# Reading an antibody interface with L-dopachrome isomerase

The target is a bacterial L-dopachrome isomerase: MPFIDSKITVKMSEEKKEAIKTELGQAVSILSKPESFLMVGFDDEYCLYMGGSKLEKGAFVAVSLFGNASSEACEKMTAEICRIYEQQLGIPQDKVYVSYTGVRDWGWNGRNL

The starting binder is an antibody Fv: VH: DVQLQESGPSLVKPSQTLSLTCSVTGDSIKPVNLSWIRKFPGNRLEYMGYVTYRGISDYNPSLKSRISITRDTSKNQYYLDLNSVTTEDTATYYCANIWLDYWGQGTLVTVSA VL: DIVLTQSPATLSVTPGNSVSLSCRASQSVYMFLHWYQQKSHESPRLLIKYAEELESGIPSRFRGRGRGTRFRLSINSVETEDFGMYFCQQSWERPFTFGGGTKLEIK

Computed backbone of the complex, before any changes:
Amino acid sequence: MPFIDSKITVKMSEEKKEAIKTELGQAVSILSKPESFLMVGFDDEYCLYMGGSKLEKGAFVAVSLFGNASSEACEKMTAEICRIYEQQLGIPQDKVYVSYTGVRDWGWNGRNL
Amino acid sequence: DVQLQESGPSLVKPSQTLSLTCSVTGDSIKPVNLSWIRKFPGNRLEYMGYVTYRGISDYNPSLKSRISITRDTSKNQYYLDLNSVTTEDTATYYCANIWLDYWGQGTLVTVSA
Amino acid sequence: DIVLTQSPATLSVTPGNSVSLSCRASQSVYMFLHWYQQKSHESPRLLIKYAEELESGIPSRFRGRGRGTRFRLSINSVETEDFGMYFCQQSWERPFTFGGGTKLEIK
């Protein structure tokens, strides 16, 4: 059960949301998680500061996983996420943070897994 | 619909490299993340590893020193190379998508002198 | 590696009777357990995904149940086309692994 929650400074068209959602869905297998259970959220036009300065183009991407993924898998996933946001939205990779949280208790369909 | 077909030699000598191709045909809108699986005599199945459409791979640790899974996206082809084979590598080899939803027909490879 | 143990190894049944096949995991795989059928000279066919979800095009006489470490595949009123090998497979942890199989044969 993966959730990818992106807070993004730039405005996203619906076309861009769809394109990025598709690429994230293809990439989630890197974390050994199926796309069929993936939830992707976008919070665009989000105000972010980094190092005390407002980011013109930046993103914070929070990846929540039921269970865990290896550090190697997370490193590969980070590279892919950074590539996607650079190519689709022009966000420099040094303005993208990606965090990974393994979650012990995950509810779905009226009960915990 | 996507169709997968394995091809390659049916007989390989010990110490040689076993090389197989998986050809992908049908609906090309969706990229394929592809895995290789083998079935030994006696009905034991082994997941060998995968490569994503973007070229990110992961291998079963039991094979890690001998296996390479690659792709050529311009040809819609995926490749398995297994080095230094022995008679214990005699099996039917399948390609499938990474989640094993759909499989190729399989190809029997015999390793013998 | 997560070991999947299938029982029985062979199950003989008269067509029309119902059967249940077991798969046990060496650690919890939650719902990430799938069932395949393989007939002679064919590739494996997905029957049940995520423990209990029937794959599109699979007859409703097939049913999966379980979670965690204990899973069952039931076939209600076995038909002659159902004879063959049945495998469970886990997708919780790499490397993905298969059970040793249950052969369903005519009594």
């Amino acid at each position: 059960m993966p959730f990818i929650d992106s807070k993004i400074t730039v405005k996203m068209s619906e076309e861009k949301k769809e394109a990025i959602k598709t690429e994230l869905g293809q990439a989630v297998s890197i974390l050994s998680k199926p796309e069929s259970f993936l939830m992707v959220g976008f919070d665009d036009e989000y105000c972010l500061y980094m190092g005390g300065s407002k980011l013109e183009k930046g993103a914070f991407v929070a990846v929540s996983l039921f269970g865990n993924a290896s550090s190697e898998a997370c490193e590969k996933m980070t590279a892919e996420i950074c590539r996607i946001y650079e190519q689709q939205l022009g966000i420099p990779q040094d303005k993208v943070y990606v965090s990974y949280t393994g979650v012990r208790d995950w509810g779905w369909n009226g009960r915990n897994l | 619909d996507v169709q997968l077909q394995e091809s390659g030699p049916s007989l390989v000598k010990p110490s040689q490299t076993l090389s197989l191709t998986c050809s992908v045909t049908g609906d090309s809108i969706k990229p394929v993340n592809l895995s290789w699986i083998r079935k030994f005599p006696g009905n034991r199945l082994e997941y060998m590893g995968y490569v994503t459409y973007r070229g990110i791979s992961d291998y079963n640790p039991s094979l890690k020193s001998r296996i390479s899974i690659t792709r050529d996206t311009s040809k819609n082809q995926y490749y398995l190379d297994l080095n230094s084979v022995t008679t214990e590598d005699t099996a039917t080899y399948y390609c499938a998508n990474i989640w094993l939803d759909y499989w190729g027909q399989g190809t029997l490879v015999t390793v013998s002198a | 590696d997560i070991v999947l143990t299938q029982s029985p190894a062979t199950l003989s049944v008269t067509p029309g009777n119902s059967v249940s096949l077991s798969c046990r995991a060496s650690q919890s795989v939650y719902m990430f357990l799938h069932w395949y059928q393989q007939k002679s000279h064919e590739s494996p066919r997905l029957l049940i995904k995520y423990a209990e979800e029937l794959e599109s095009g699979i007859p409703s006489r097939f049913r999966g149940r379980g979670r965690g470490t204990r899973f069952r595949l039931s076939i209600n009123s076995v038909e002659t086309e159902d004879f063959g090998m049945y495998f469970c497979q886990q997708s919780w942890e790499r490397p993905f692994t298969f059970g040793g199989g249950t052969k369903l044969e005519i009594k």

Numbering runs sequentially along each chain. Binder residues carry the label VH or VL, and unlabelled residues belong to the target. VH meets a helical surface containing Q26, S29, I30, K76 and E80, while VL covers a hydrophobic patch around F37, F66 and L113. Both reach the loop from S32 to P34.

All structures and effects on binding here are computational judgments from predicted interfaces, not measurements. Each variant is built on and compared with the best design so far, the incumbent.

## The helical surface and neighbouring loop

VH R54->S with VL R94->E is predicted to be neutral. The serine trades a salt bridge to E80 for a hydrogen bond, but also removes a positive charge near R83. The glutamate keeps the hydrogen bond to S32 and loses those to the S29 and I30 backbone. Relieved repulsion may offset the losses. The starting design stays.

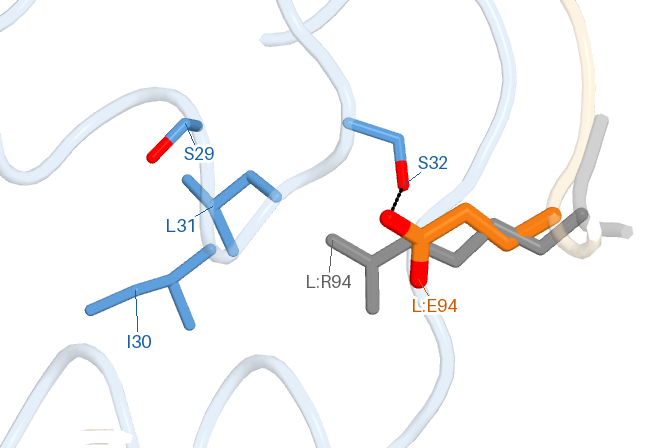
VL R94->E beside S29, I30 and S32, with the old side chain gray, the new one orange and target residues blue. Dashes in these pictures mark polar contacts in a single prediction; the text counts only contacts that most of the models share.

With VH N33->T, VH I98->Q, VH W99->N and VL Y30->W, predicted affinity falls. In the incumbent, VH N33 hydrogen-bonds to Q26 and S29, and VH W99 covers S29 and the adjacent loop. The replacements may sacrifice both holds, but the complex is too uncertain to show new contacts.

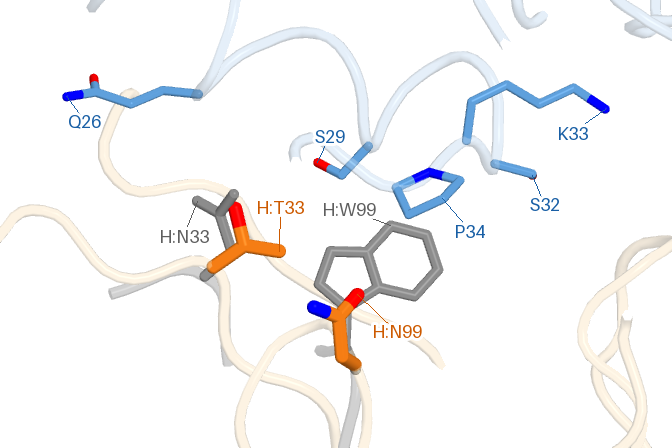
VH W99->N and VH N33->T near Q26, S29 and the S32 to P34 loop.

VH T52->S alone is predicted to be strongly deleterious. The threonine only grazes S29, and the serine variant has no reliable placement, so contacts do not explain this. Threonine's branched shape may support CDR-H2.

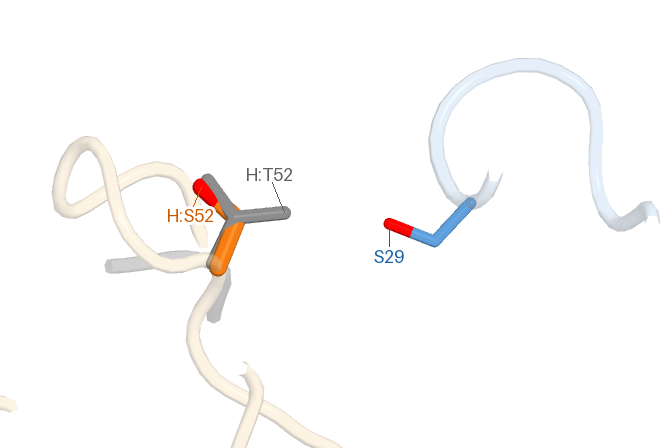
VH T52->S beside S29.

Pairing VH W99->F with VL R94->Q makes computed binding go up. Phenylalanine still lies against S32, K33 and P34, while glutamine gives up the arginine's hydrogen bonds and just brushes S32. A smaller ring may fit the loop better, or removing a charge near K33 may help. Both mutations enter the incumbent.

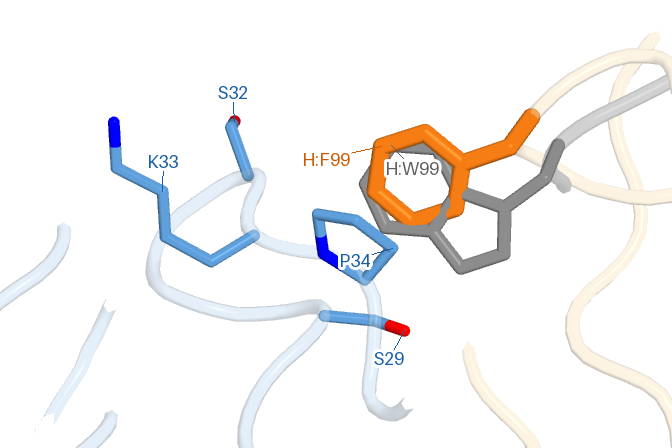
VH W99->F with S29, S32, K33 and P34.

The variant carrying VH Y53->F, VH I56->S, VH F99->A and VL M31->V is expected to be a much weaker binder. It removes the hydroxyl that bonds to E80 and shrinks side chains covering I30, P34 and F37. Lost hydrophobic burial is a plausible cause, though no dependable structure emerges.

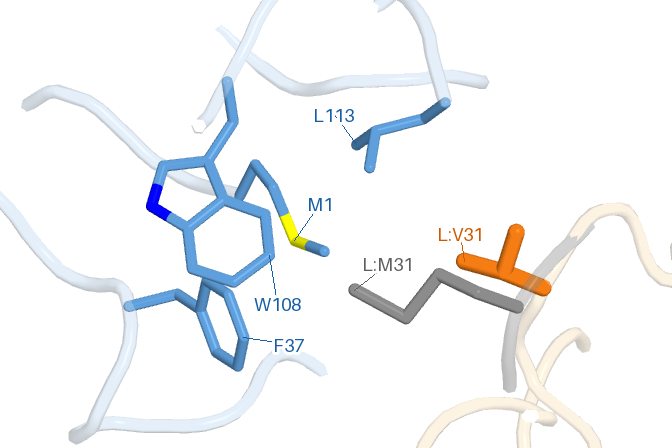
VL M31->V among M1, F37, W108 and L113.

## CDR-H1 and the surface near F37

VH V32->I is predicted to be harmless. Neither side chain makes steady contact with the target. Elsewhere, contacts with A27 and S36 appear while polar links to E35 and K76 vanish, perhaps balancing out. The mutation is not kept.

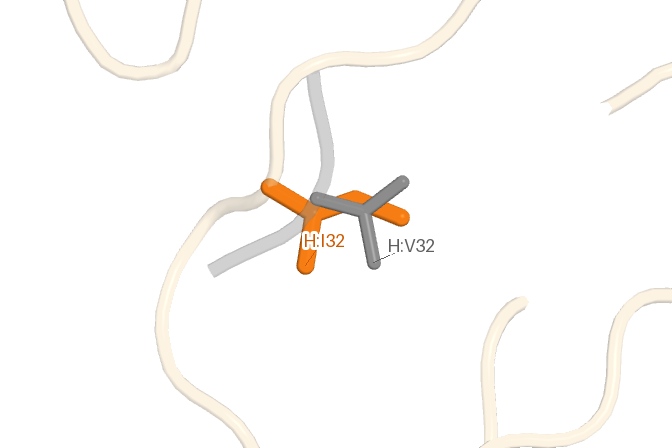
VH V32->I, with no target residue close enough to draw.

Computed binding holds about level with VL Y50->W. The larger ring keeps the contact with F37 and reaches S36, suggesting room for either aromatic residue. The incumbent retains tyrosine.

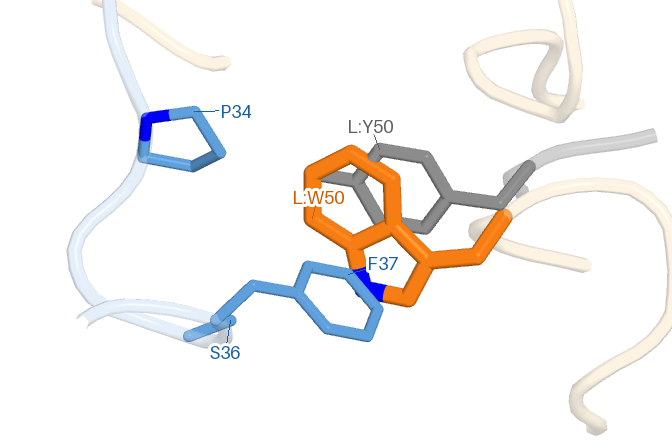
VL Y50->W beside P34, S36 and F37.

VH P31->K is predicted to be beneficial and is carried forward. Both residues rest against Q26, and the VH K30 salt bridge to E35 and VH N33 hydrogen bond to S29 are lost, so contacts do not explain the gain. Removing proline's backbone constraint may let CDR-H1 settle more comfortably.

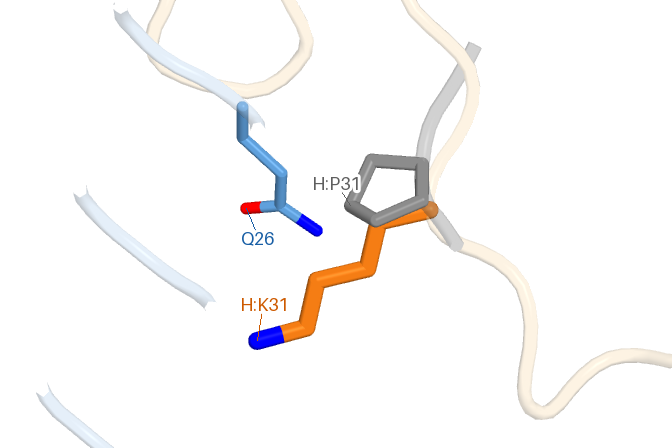
VH P31->K next to Q26.

## Around I30 and F66

Predicted affinity rises with VH Y50->F and VH I56->V. Valine preserves the packing against I30, K76 and E80, and phenylalanine, like tyrosine, only skims the target. Elsewhere, VH N33 regains its bond to S29, VL Q94 bonds to S32, and VL F32 meets F66. Trimming these side chains may seat the whole Fv better. Both mutations are kept.

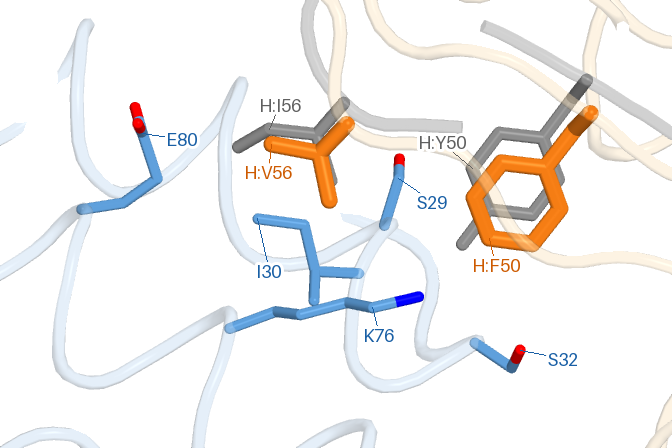
VH I56->V and VH Y50->F near S29, I30, K76 and E80.

Together, VL Y30->I and VL W92->L are predicted to be harmful. Isoleucine still meets F66 and L113, but leucine loses the tryptophan's packing against F66 and G67, and VL F32 also leaves F66. A flat ring may suit this surface because glycine leaves its backbone accessible.

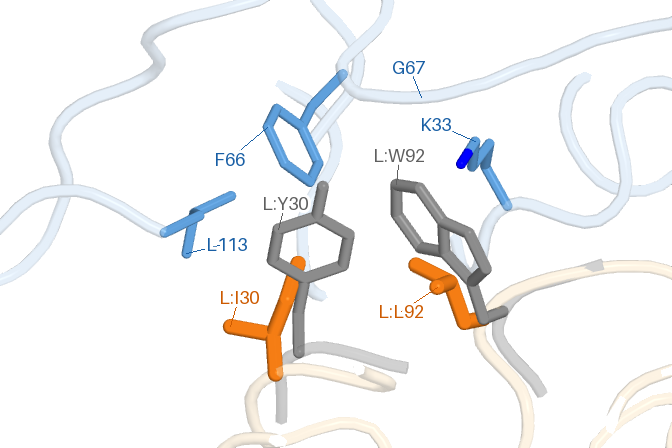
VL Y30->I and VL W92->L with K33, F66, G67 and L113.

With VH F50->L and VL Y30->F, computed binding goes down sharply. The VL ring keeps F66 and L113, whereas the leucine loses touch with the target, and hydrogen bonds from VH N33 to Q26 and VH S57 to K76 disappear. This suggests a shift in how VH sits, though either mutation could be responsible.

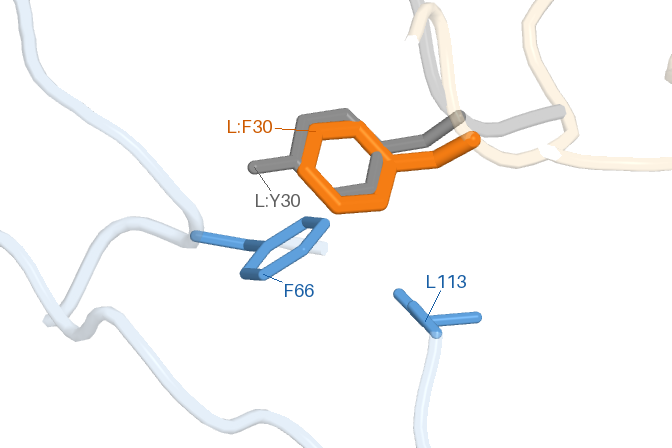
VL Y30->F beside F66 and L113.

Combining VH T52->I, VH F99->I, VL Y30->T and VL Y50->F is expected to give a far weaker binder. VH I52 gains packing against I30, and VL F50 keeps F37. However, VH I99 retains only a glancing contact with P34, and VL T30 no longer reaches L113. Losing those rings probably outweighs the gain.

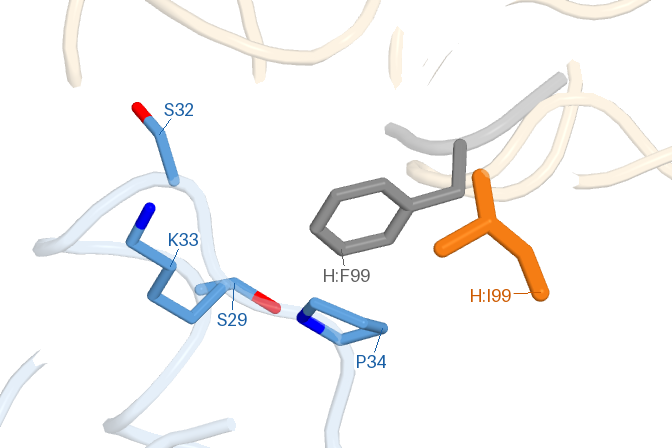
VH F99->I facing S29, S32, K33 and P34.

Predicted affinity falls with VH T52->Y and VL W92->E. Where threonine hardly reaches I30, tyrosine lies along Q26, A27 and I30 and hydrogen-bonds to E80. The glutamate, however, abandons F66 and G67, a surface with little to offer a charge. New contacts in one place need not improve the whole interface.

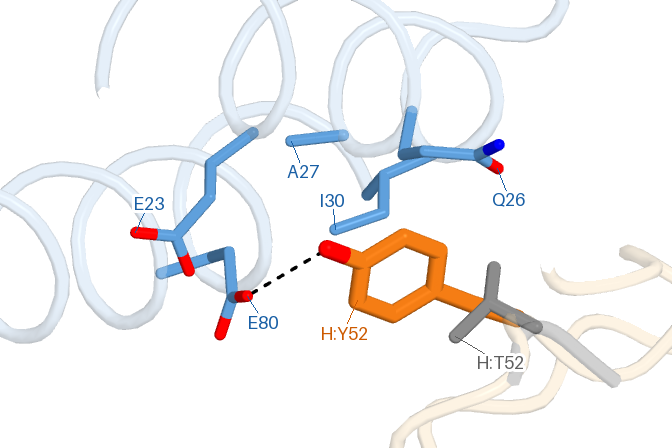
VH T52->Y among Q26, A27, I30 and E80.

## The K76 edge and the central loop

VH S57->P with VH F99->W is predicted to be very harmful. The contacts give no clear reason: the backbone hydrogen bond to K76 survives, and tryptophan covers the same loop plus S29. Proline may strain CDR-H2, or the larger ring may fit less well.

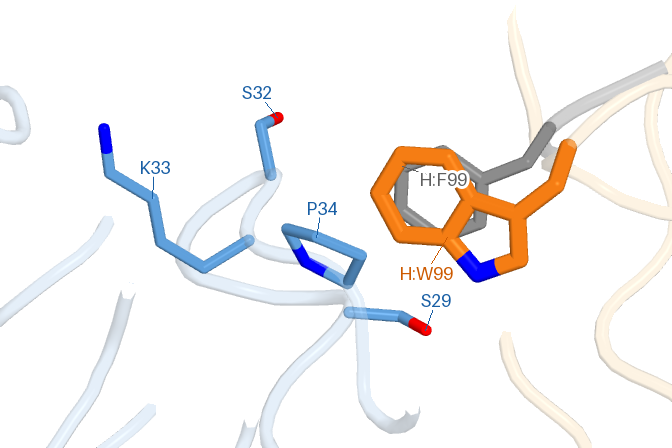
VH F99->W against S29, S32, K33 and P34.

The variant with VH S57->T, VH D58->W, VL L54->R and VL W92->F is expected to be a stronger binder. Threonine keeps the backbone bond to K76, and phenylalanine holds F66 and G67, as leucine and glutamate do not. Neither VH W58 nor VL R54 steadily touches the target, but losing the aspartate may relieve repulsion from E72. No single mutation can be credited, and all four join the incumbent.

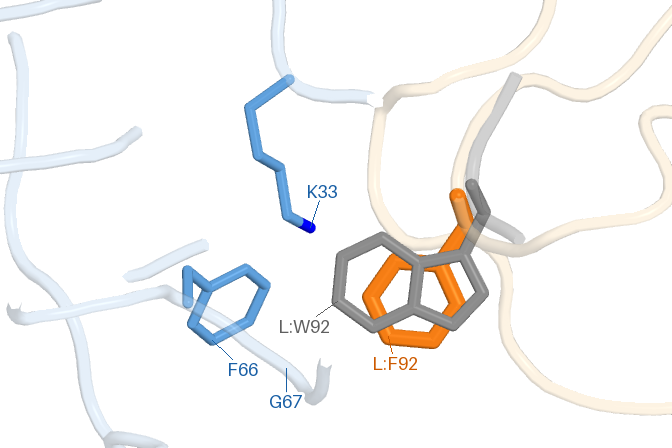
VL W92->F near K33, F66 and G67.

Computed binding drops steeply with VH V56->F, VL Y30->I, VL Y50->M and VL F96->T. The VL mutations remove rings that contact F66, L113, F37 and S32, while the new VH ring may crowd I30 and K76. The modelled complex is too uncertain to confirm either explanation.

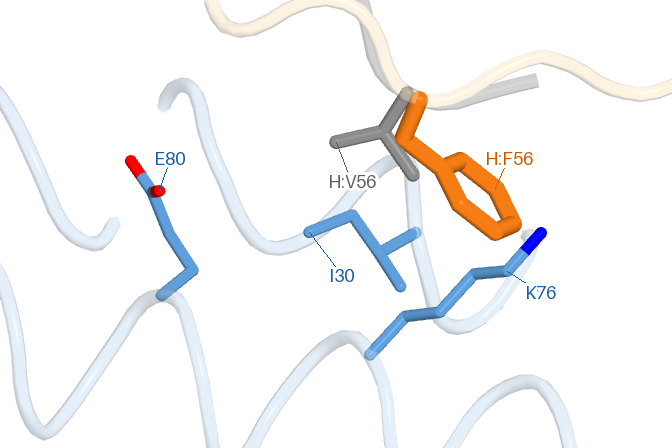
VH V56->F beside I30, K76 and E80.

The set VH F50->I, VH F99->Y, VL Y30->W and VL F96->Y is predicted to be strongly deleterious. The new tyrosines hydrogen-bond to the target backbone, VH Y99 at K33 and E35 and VL Y96 at S32. Yet VH Y99 keeps only P34 of its former packing partners, and VL M31 loses W108. The added bonds may not repay the lost packing and the cost of stripping water from hydroxyls.

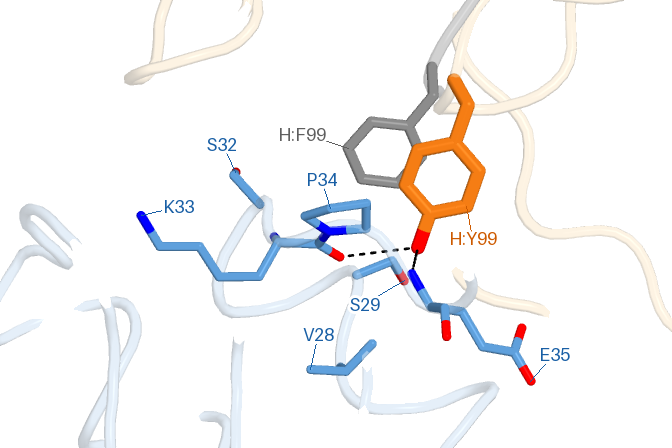
VH F99->Y with S29, S32, K33, P34 and E35.

VH F50->W leaves predicted affinity about unchanged. Tryptophan turns a light touch on I30 into firmer packing, but the hydrogen bonds from VH N33 to S29 and VL Q94 to S32 are lost. The trade appears even, and the incumbent stands.

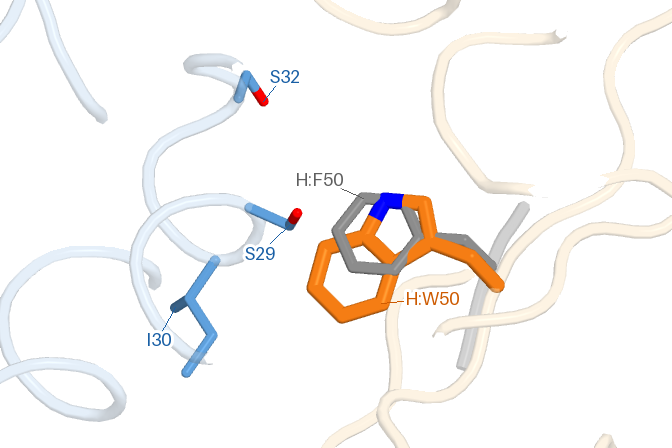
VH F50->W near S29, I30 and S32.

## The whole interface

The best design carries P31->K, Y50->F, I56->V, S57->T, D58->W and W99->F in VH, and L54->R, W92->F and R94->Q in VL. Its interface is confidently modelled, and it is expected to be a much stronger binder than the starting design.

Its sequence is: VH: DVQLQESGPSLVKPSQTLSLTCSVTGDSIKKVNLSWIRKFPGNRLEYMGFVTYRGVTWYNPSLKSRISITRDTSKNQYYLDLNSVTTEDTATYYCANIFLDYWGQGTLVTVSA VL: DIVLTQSPATLSVTPGNSVSLSCRASQSVYMFLHWYQQKSHESPRLLIKYAEERESGIPSRFRGRGRGTRFRLSINSVETEDFGMYFCQQSFEQPFTFGGGTKLEIK

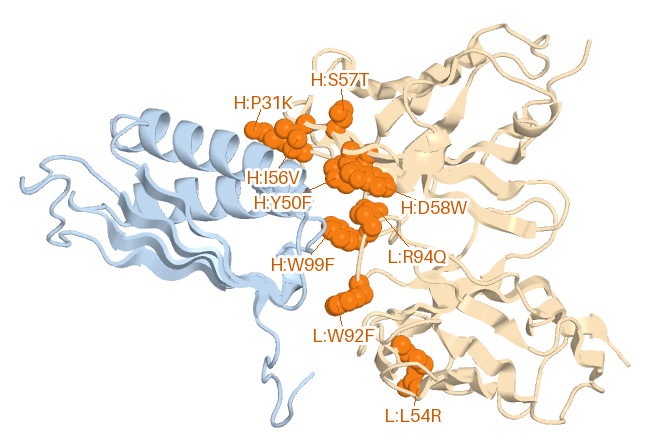
The final complex, with the target pale blue, the binder pale orange and side chains that differ from the start as orange spheres.

The predictions favor aromatic cover for the target's loop and hydrophobic patch: phenylalanine at VH 99 over S32 to P34, a ring at VL 92 against F66 and G67, and tyrosine or tryptophan at VL 50 against F37. VL M31 adds a flexible hydrophobic side chain, and VL Y30 spans F66 and L113. Every variant replacing that tyrosine fares worse, although none changes it alone.

Along the helices, they favor threonine at VH 52, a compact hydrophobic residue at VH 56, an aromatic ring at VH 50 and lysine over proline at VH 31. Polar contacts complete the modelled interface: VH N33 with Q26 and S29, VH R54 with E80, the VH T57 backbone with K76, and VL Q94 with S32.

The predictions disfavor combinations that replace interface rings with aliphatic or small polar side chains, or that gain hydrogen bonds at the expense of packing. They also counsel care at lightly contacting positions such as VH 52, where losing a single methyl group carries a large predicted cost.